Scientist: The target is a bacterial Sel1 repeat family protein, and the site is mostly helical. The binder is an antibody Fv, numbered sequentially along each chain.

Target: MKSATHATSLFTAIPLSLLLLAGCSSTTQQEEQLNNPDWVMEKVEEAYKKKEYERAFHLLFPVAVAGDARAQYTLGYLYHHGFGVEKDDQQAMQWIQRAAAQGHAKAIKALKNR

Starting binder: VH: QVQLVQSGAEVKKPGSSVKVSCKASGGTIDVWLISWVRQAPGQGLEWMGWILPVLKATNYAQKFQGRVIITADESSNTAYMELNSLKSEDTAVYYCAKDYQGDDDNLFSEDHDGFDIWGQGTMVTVSS VL: DIVLTQTPLSLPVSLGDQASISCRSSQSLLHSDGKNALHWYLQKPGQSPKLLIYKASNRFSGVPDRFSGSGSGTDFTLKISRVEAEDLGVYFCSQNYQNFPITFGAGTKLELK

Predicted complex (target, then binder):
């Protein structure tokens, strides 16, 4: 009866892949990215404009998990359109709701389409 | 047009509570970010908190944490602000206000543009 | 909390004067997208505040072009090129940098001398 609440969180295959790749990278580089979300969002925008969507997704994901509302909204946008990740409207809405619950204006606006 | 209409003035004794209503027309509040702001006589404006009704998400200013409860009833299109343990310094006009949501479609821009719609205000007088 | 300091607190004018009101923030309000989270309101006697300028320099719908906002980071200015009678009242700056807490300046009363 309680098992249904964990089933959707097991869509973690991408995070496991990301964690394995991060194991090859400098820990200092990851800490700098997490401690400087403004810099990360600039790099995400650059990647997005060049249509380097996989890079945008990978830059974005750790900052969104850390709770940055801008990153959460942008991650939801990528899931909705399948940019850099397989399209998934359920994941998109979950990330958008997290951003909206923090007062993110575009995320709140996106809830109108539910 | 979009309007926020608040409940009438109230006179309260110290230690009591007040609950002010804010009814929307010309739109639905479920996806509006509704704030409460107060203004003591001759004083400036003080933000108290907000609600996003569809998610029942709230954020309270630290000064009011533990005394303020902001709620919404989507079926009546009404937000509420309850302030408990009233003191004379809580005498103020209480406003509800709606966040302006601009039309900028740029994924990377910031889109918080202030409060575009305000209720008419509710005077709450706390006197012994 | 971010403190907004307005100067002057009272600004006596004659109709037709140019008026200038300052708002200084205790920390930068500039976001990475180049926009500032600073807004201006006018409150006329017995009325609710009304939005005039959002994001430092953008006039809200229906606001006359004699109102202009400028500044970035910590220092912001509201200007009225030719004061009219309907411009009298109290002007507040407000910030929502990082969304909350939202804070307001103490107000500047624009009044006839």
């Amino acid at each position: 009866m309680k098992s249904a609440t964990h089933a959707t969180s097991l869509f973690t295959a991408i995070p496991l892949s990301l964690l394995l790749l991060a194991g090859c990278s400098s820990t200092t580089q990851q800490e700098e990215q997490l401690n400087n979300p403004d810099w990360v969002m600039e790099k995400v925008e650059e990647a997005y404009k060049k249509k380097e969507y996989e890079r945008a997704f990978h830059l974005l994901f750790p900052v969104a998990v850390a709770g940055d509302a801008r990153a959460q909204y942008t991650l939801g946008y990528l899931y909705h359109h399948g940019f850099g990740v397989e399209k998934d409207d359920q994941q998109a809405m979950q990330w958008i709701q997290r951003a909206a619950a923090q007062g993110h204006a575009k995320a709140i606006k996106a809830l109108k389409n539910r | 047009q979009v309007q926020l209409v608040q409940s009438g003035a109230e006179v309260k004794k110290p230690g009591s509570s007040v609950k002010v209503s804010c009814k929307a027309s010309g739109g639905t509040i479920d996806v509006w970010l509704i704030s409460w702001v107060r203004q003591a006589p001759g004083q400036g404006l003080e933000w108290m908190g907000w609600i996003l009704p569809v998610l029942k998400a709230t954020n309270y200013a630290q000064k009011f944490q533990g005394r303020v409860i902001i709620t919404a009833d989507e079926s009546s299109n009404t937000a509420y602000m309850e302030l408990n343990s009233l003191k004379s310094e809580d005498t103020a006009v209480y406003y509800c206000a709606k966040d302006y949501q601009g039309d900028d479609d740029n994924l990377f821009s910031e889109d918080h543009d202030g409060f575009d719609i305000w209720g008419q205000g509710t005077m709450v007088t706390v006197s012994s | 909390d971010i403190v907004l300091t307005q100067t002057p607190l009272s600004l006596p004018v004659s109709l037709g004067d140019q008026a200038s009101i300052s708002c200084r923030s205790s920390q930068s309000l500039l976001h990475s997208d180049g926009k500032n989270a600073l807004h201006w309101y006018l409150q006329k006697p017995g009325q609710s505040p009304k939005l005039l300028i959002y994001k430092a320099s953008n006039r809200f719908s229906g606001v006359p072009d004699r109102f202009s906002g400028s500044g970035s980071g910590t220092d912001f200015t509201l200007k009225i090129s030719r004061v009219e009678a309907e411009d009298l009242g109290v002007y507040f700056c407000s910030q929502n940098y990082q969304n909350f807490p939202i804070t307001f300046g103490a107000g500047t009363k624009l009044e006839l001398k």

Colleague: None of these binders has been made or tested, so structures and outcomes alike are predictions. Each step is compared with the best design so far, the parent sequence.

Scientist: Heavy-chain Asp103 forms a salt bridge with target Lys109, and Ser109 hydrogen-bonds to target Lys106. Are Asp103Leu and Ser109Asp bad news for binding?

Colleague: Yes, very bad news, as predicted. No reliable bound structure emerges. Leucine cannot form a salt bridge, which may contribute.

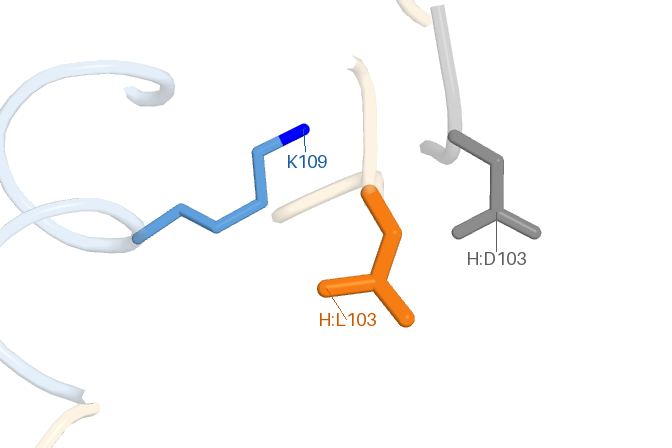
Heavy-chain Asp103Leu near target Lys109, with the old side chain gray, the new orange and the target blue. Each close-up shows one of several predicted models, with close polar atoms joined by dashes; a bond that most other predictions lack is treated as absent in the text.

Scientist: Heavy-chain Val31 rests against target Leu111 and Lys112, while His112 touches target Ala105 and hydrogen-bonds to the Gly103 backbone. Should Val31Tyr with His112Asn keep, gain or lose binding?

Colleague: It is predicted to gain, and becomes the parent sequence. Tyr31 keeps both neighbors, while Asn112 has no lasting contact. The ring may cover more surface, though neither replacement is isolated.

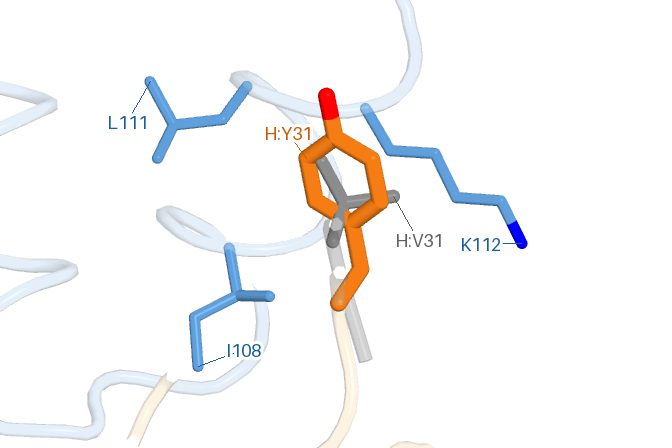
Heavy-chain Val31Tyr beside target Ile108, Leu111 and Lys112.

Scientist: Heavy-chain Phe108 lies against target Val44, Glu45, Tyr48 and Thr74, and Asp111 against target Lys106. What are Phe108Leu and Asp111Glu likely to do?

Colleague: Likely diminish binding greatly. Leu108 keeps only Glu45 and Thr74, and Glu111 just grazes target Ala105. Leucine probably cannot span the ring's patch.

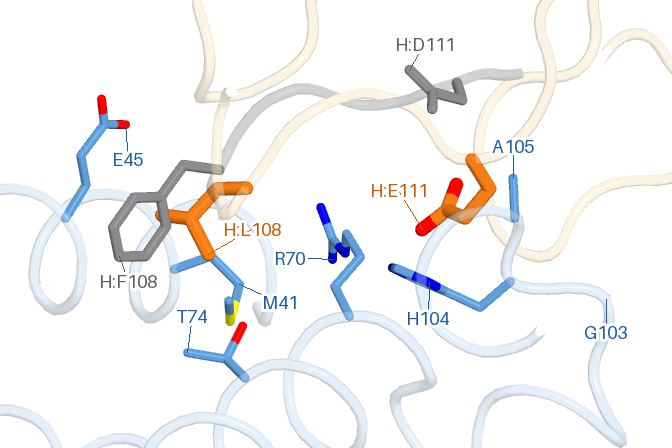
Heavy-chain Phe108Leu and Asp111Glu with target Glu45, Thr74 and Ala105.

Scientist: Heavy-chain Leu52 touches target Ala100 and Ile108, and Leu107 sits among target Tyr48, Tyr73, Thr74 and Tyr77. Are Leu52Ile and Leu107Phe likely to hurt?

Colleague: Yes, badly, the predictions say. Ile52 trades Ala100 for Ala101, and Phe107 keeps all its neighbors, so contacts hardly explain the drop.

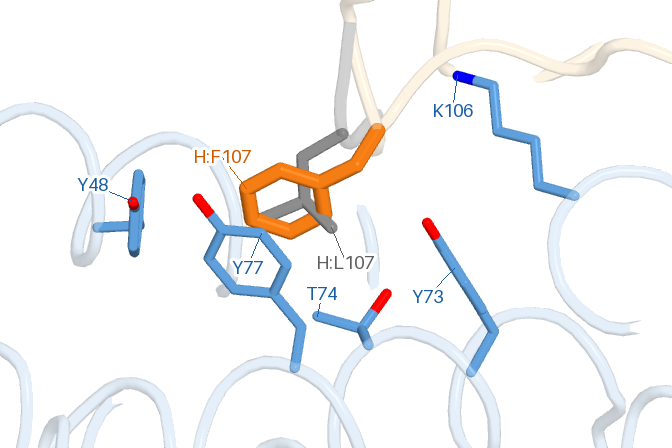
Heavy-chain Leu107Phe among target Tyr48, Tyr73, Thr74 and Tyr77.

Scientist: Light-chain Phe100 touches target Gln102. Give a verdict on Phe100Ile with heavy-chain Phe108Ile, in that Tyr48 patch: tighter, looser or the same?

Colleague: Predicted much looser. Ile100 loses contact, and Ile108 reaches only target Met41 and Glu45. Its short, branched side chain probably leaves the patch underfilled.

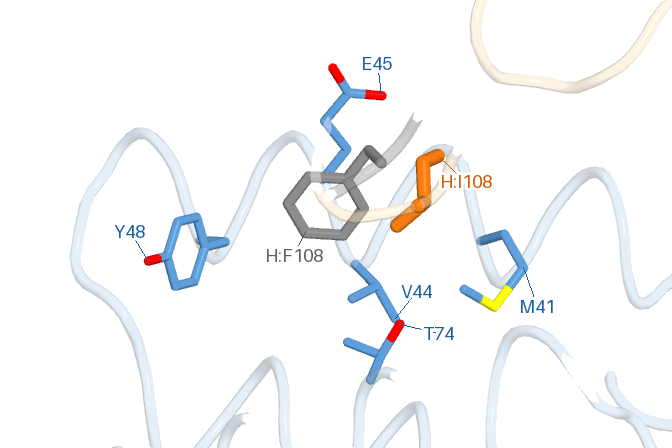
Heavy-chain Phe108Ile near target Met41, Glu45 and Tyr48.

Scientist: Are heavy-chain Leu107Thr, amid the target tyrosines, and light-chain Phe100Tyr, beside target Gln102, bad news?

Colleague: Yes, predicted binding falls. Thr107 retains only Tyr77, and Tyr100 has no stable partner. Threonine may be too small and polar for this aromatic pocket.

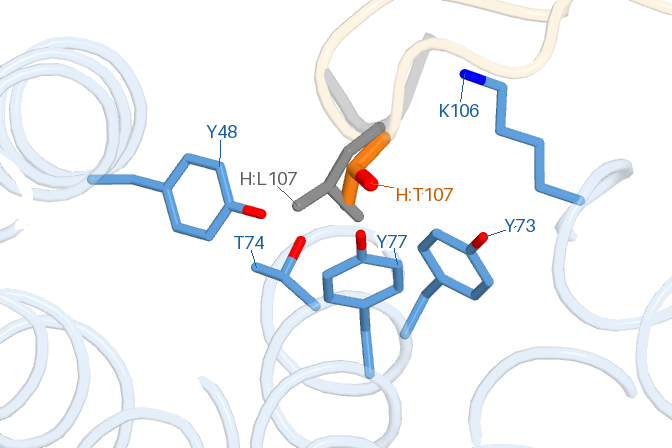
Heavy-chain Leu107Thr near target Tyr48, Tyr73 and Tyr77.

Scientist: Take heavy-chain Tyr31Phe, against target Leu111 and Lys112, with Leu107Tyr in that pocket. Should it keep, gain or lose binding?

Colleague: It is expected to lose heavily, with no dependable docking. Tyr107 might crowd the pocket, but the effects cannot be separated.

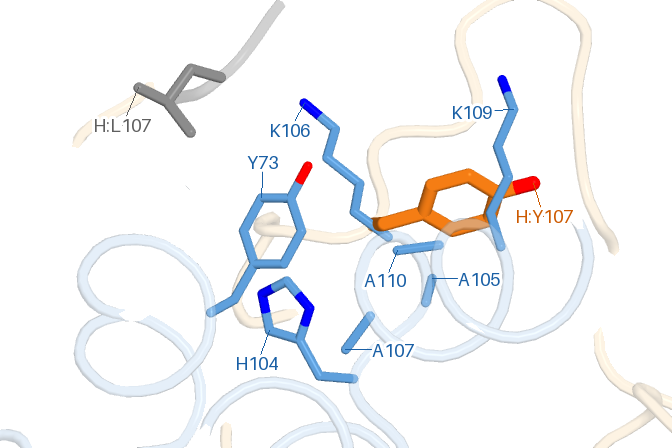
Heavy-chain Leu107Tyr, overlaid on the parent structure, near target Tyr73 and Lys106.

Scientist: What are heavy-chain Tyr31Ser, at that Leu111 contact, and Ser109Gly, at the hydrogen bonds to target Lys106, likely to do?

Colleague: Likely diminish binding sharply. Ser31 touches only target Lys112, and Gly109 keeps just the backbone bond. Light-chain Tyr97 also loses its hydrogen bond to target Asp38. These losses may add up.

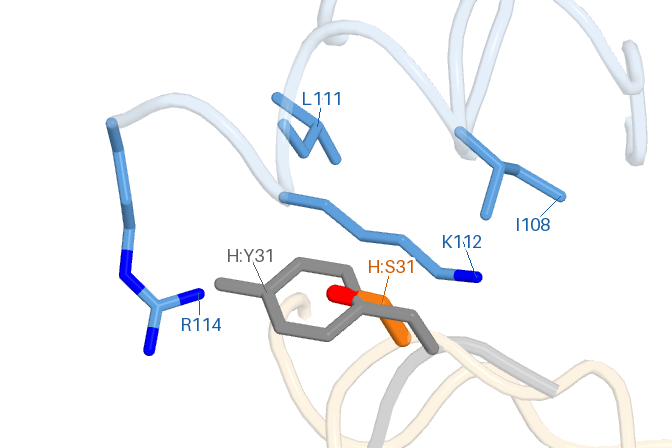
Heavy-chain Tyr31Ser near target Leu111 and Lys112.

Scientist: Light-chain Tyr97 bonds to target Asp38, and Phe100 touches target Gln102. Are Tyr97Arg and Phe100Gly likely to hurt?

Colleague: No, predicted binding stays about level, and the parent sequence stands. Arg97 forms a salt bridge with Asp38 but approaches target Arg70, so attraction and repulsion may cancel. Gly100 loses contact, suggesting that ring is dispensable.

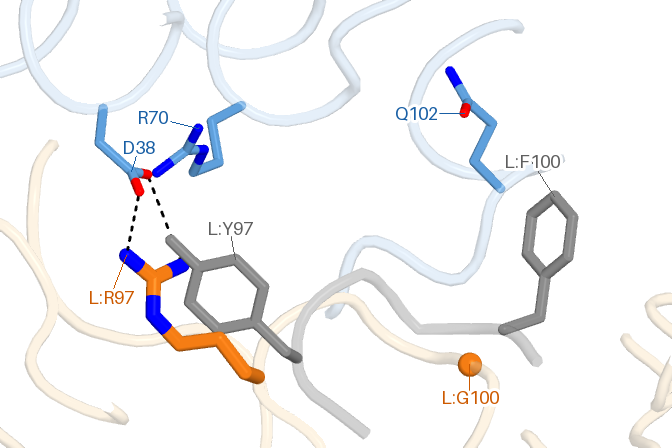
Light-chain Tyr97Arg and Phe100Gly with target Asp38, Arg70 and Gln102.

Scientist: Your verdict on heavy-chain Tyr31Asp, by target Leu111 and Lys112, with Leu107Met, in the tyrosine pocket?

Colleague: Predicted far looser. Asp31 keeps only Lys112, while Met107 retains leucine's neighbors. A charge beside hydrophobic Leu111, or methionine's flexibility, could be costly.

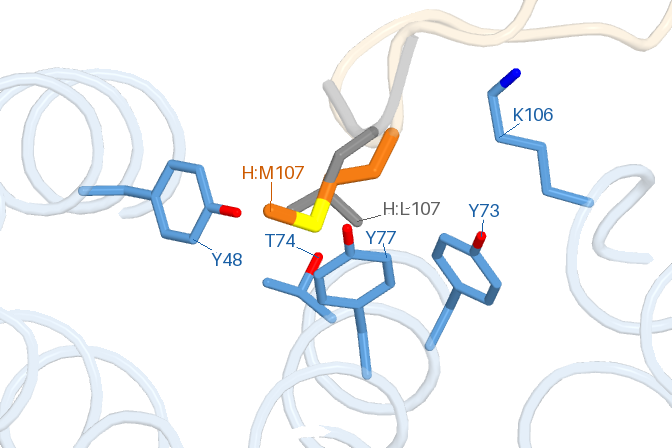
Heavy-chain Leu107Met among target Tyr48, Tyr73, Thr74 and Tyr77.

Scientist: Heavy-chain Leu33 touches target Gly103 and Ile108. Is Leu33Ile bad news alongside Phe108Pro, in the Tyr48 patch?

Colleague: Yes, a severe predicted loss, with no trustworthy complex. Proline removes the aromatic ring and may distort the loop.

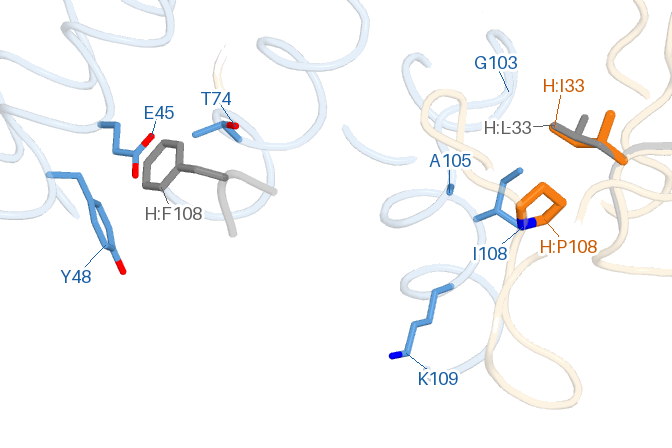
Heavy-chain Phe108Pro and Leu33Ile, overlaid on the parent structure, near target Tyr48, Gly103 and Ile108.

Scientist: Light-chain Asn99 touches target Gly103. Should Asn99Tyr with heavy-chain Tyr31Ile, by target Leu111 and Lys112, keep, gain or lose binding?

Colleague: Likely keep it, so the parent sequence stays. Ile31 loses Leu111, while Tyr99 adds target Ala69 and His104. Either these offset each other or the Leu111 contact matters little.

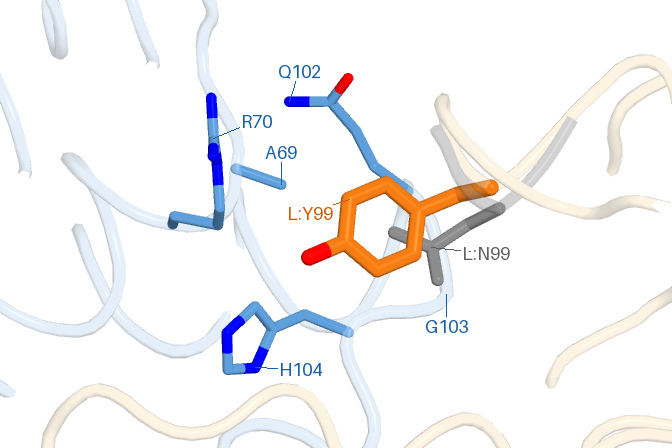
Light-chain Asn99Tyr beside target Ala69, Gly103 and His104.

Scientist: Heavy-chain Gln101 touches target Ala105, and light-chain Ser32 brushes target Glu45. What are Gln101Phe and Ser32Thr likely to do?

Colleague: Likely enhance binding, and this becomes the parent sequence. Phe101 spans target Ala105, Ile108 and Lys109, while Thr32 meets target Asp38 and Glu42. Heavy-chain Asp111 also gains a salt bridge to target Lys106. The ring plausibly suits those hydrophobic side chains and lysine's carbon stem, but either replacement could be responsible.

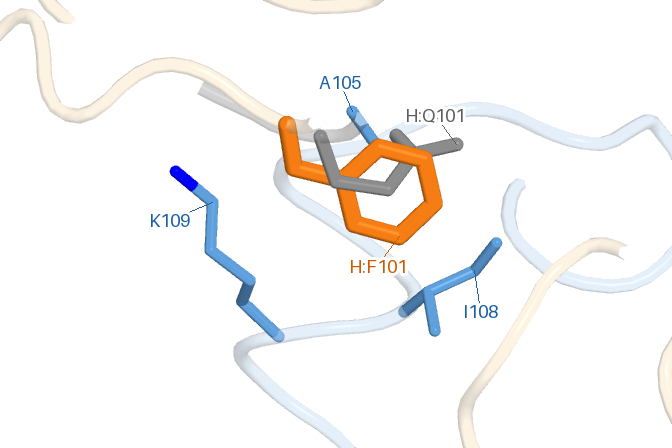
Heavy-chain Gln101Phe against target Ala105, Ile108 and Lys109.

Scientist: Heavy-chain Leu55 contacts target Ala100, Ala101 and Leu111, and Phe108 now reaches target Met41 too. Are Leu55Ile and Phe108Tyr likely to hurt?

Colleague: Yes, they likely hurt binding. Ile55 keeps only Ala101, and Tyr108 loses target Val44. Different branching and an added hydroxyl may each disturb the fit.

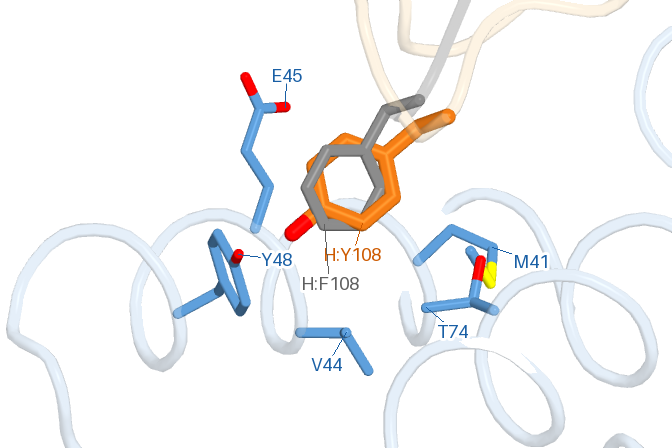
Heavy-chain Phe108Tyr near target Met41, Val44 and Tyr48.

Scientist: Heavy-chain Trp50 covers target Gln102 and Gly103, and Leu52 touches target Ala100 and Ile108. Your verdict on Trp50Arg with Leu52Gly?

Colleague: Predicted much looser, with no credible binding arrangement. Removing both hydrophobic side chains probably strips the cover from this uncharged stretch.

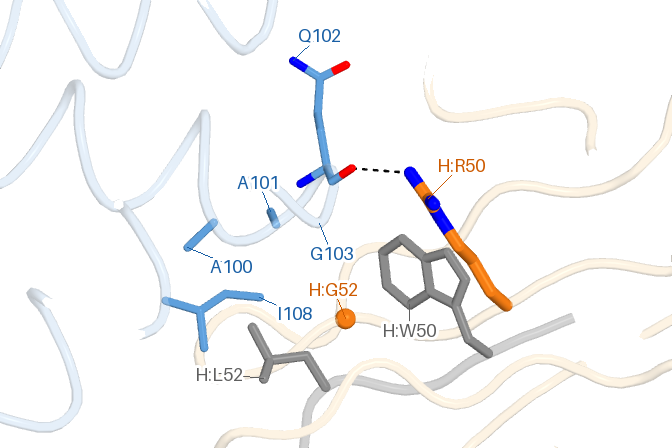
Heavy-chain Trp50Arg and Leu52Gly near target Ala100, Gln102, Gly103 and Ile108.

Scientist: Heavy-chain Asp111 now pairs with target Lys106 and Lys109. Is Asp111Pro bad news alongside Tyr31Trp, by target Leu111 and Lys112?

Colleague: Yes, predicted binding drops. Trp31 keeps both neighbors, but Pro111 holds nothing steadily. The missing salt bridges are a plausible cause.

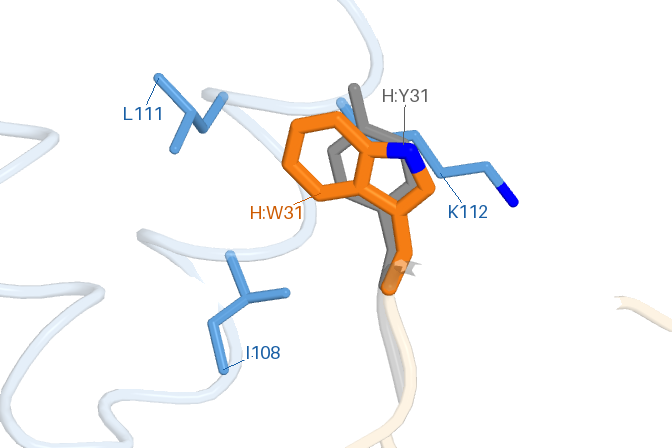
Heavy-chain Tyr31Trp beside target Ile108, Leu111 and Lys112.

Scientist: Should heavy-chain Phe108Met, in the Tyr48 patch, with Asp111Tyr, at those lysines, keep, gain or lose binding?

Colleague: It is expected to lose a great deal. Met108 keeps most neighbors but loses target Met41, and Tyr111 finds no lasting partner. Giving up both the ring at 108 and the charge at 111 probably explains it.

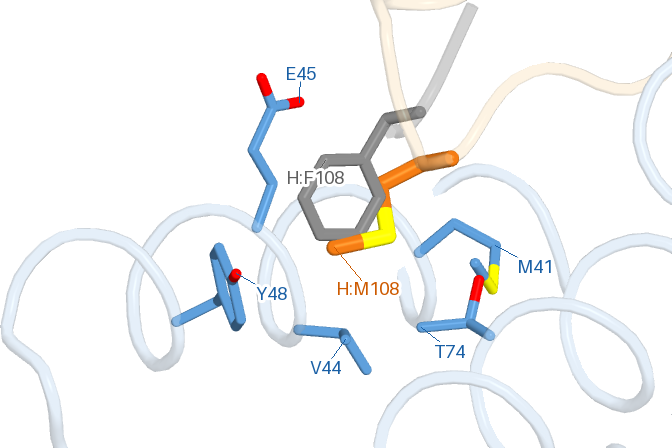
Heavy-chain Phe108Met near target Met41, Val44 and Tyr48.

Scientist: Which design is best overall?

Colleague: The one carrying heavy-chain Val31Tyr, Gln101Phe and His112Asn with light-chain Ser32Thr. It is predicted to bind far better than the start, with a confidently modelled interface.

Final binder: VH: QVQLVQSGAEVKKPGSSVKVSCKASGGTIDYWLISWVRQAPGQGLEWMGWILPVLKATNYAQKFQGRVIITADESSNTAYMELNSLKSEDTAVYYCAKDYFGDDDNLFSEDNDGFDIWGQGTMVTVSS VL: DIVLTQTPLSLPVSLGDQASISCRSSQSLLHTDGKNALHWYLQKPGQSPKLLIYKASNRFSGVPDRFSGSGSGTDFTLKISRVEAEDLGVYFCSQNYQNFPITFGAGTKLELK

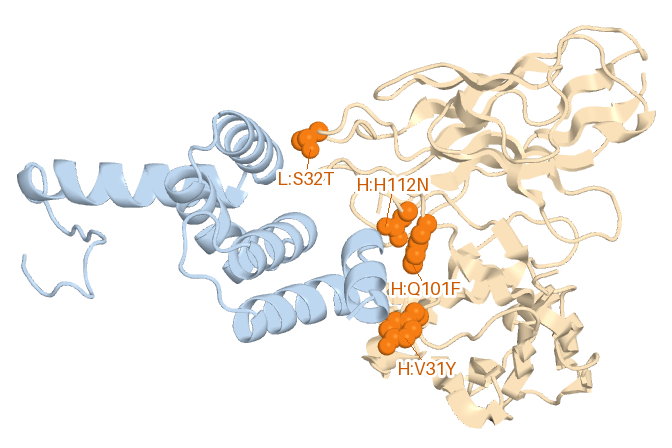
The final complex, with the target pale blue, the binder pale orange and the changed side chains as orange spheres.

Scientist: So what does this target want?

Colleague: The predictions favor hydrophobic packing supported by polar bonds, though paired replacements leave individual credit uncertain. In the heavy-chain CDR-H3 loop, they favor Leu107 among the target tyrosines, Phe108 over target Val44 and Tyr48, and Phe101 against target Ile108. Target Lys106 and Lys109 suit an acidic partner such as heavy-chain Asp111, with Ser109 hydrogen-bonding to Lys106. Heavy-chain Trp50, Leu52 and Leu55 cover the target from Ala100 to Gly103, Tyr31 meets target Leu111 and Lys112, and Asn112 ends up bonding to the target backbone at Gly103 and Ala105.

Light-chain Thr32 and Tyr97 engage target Asp38, and light-chain positions 97, 99 and 100 appear more tolerant. The predictions argue against small polar residues at heavy-chain 31, removing the acids beside the target lysines, and even conservative replacements at heavy-chain 107 and 108.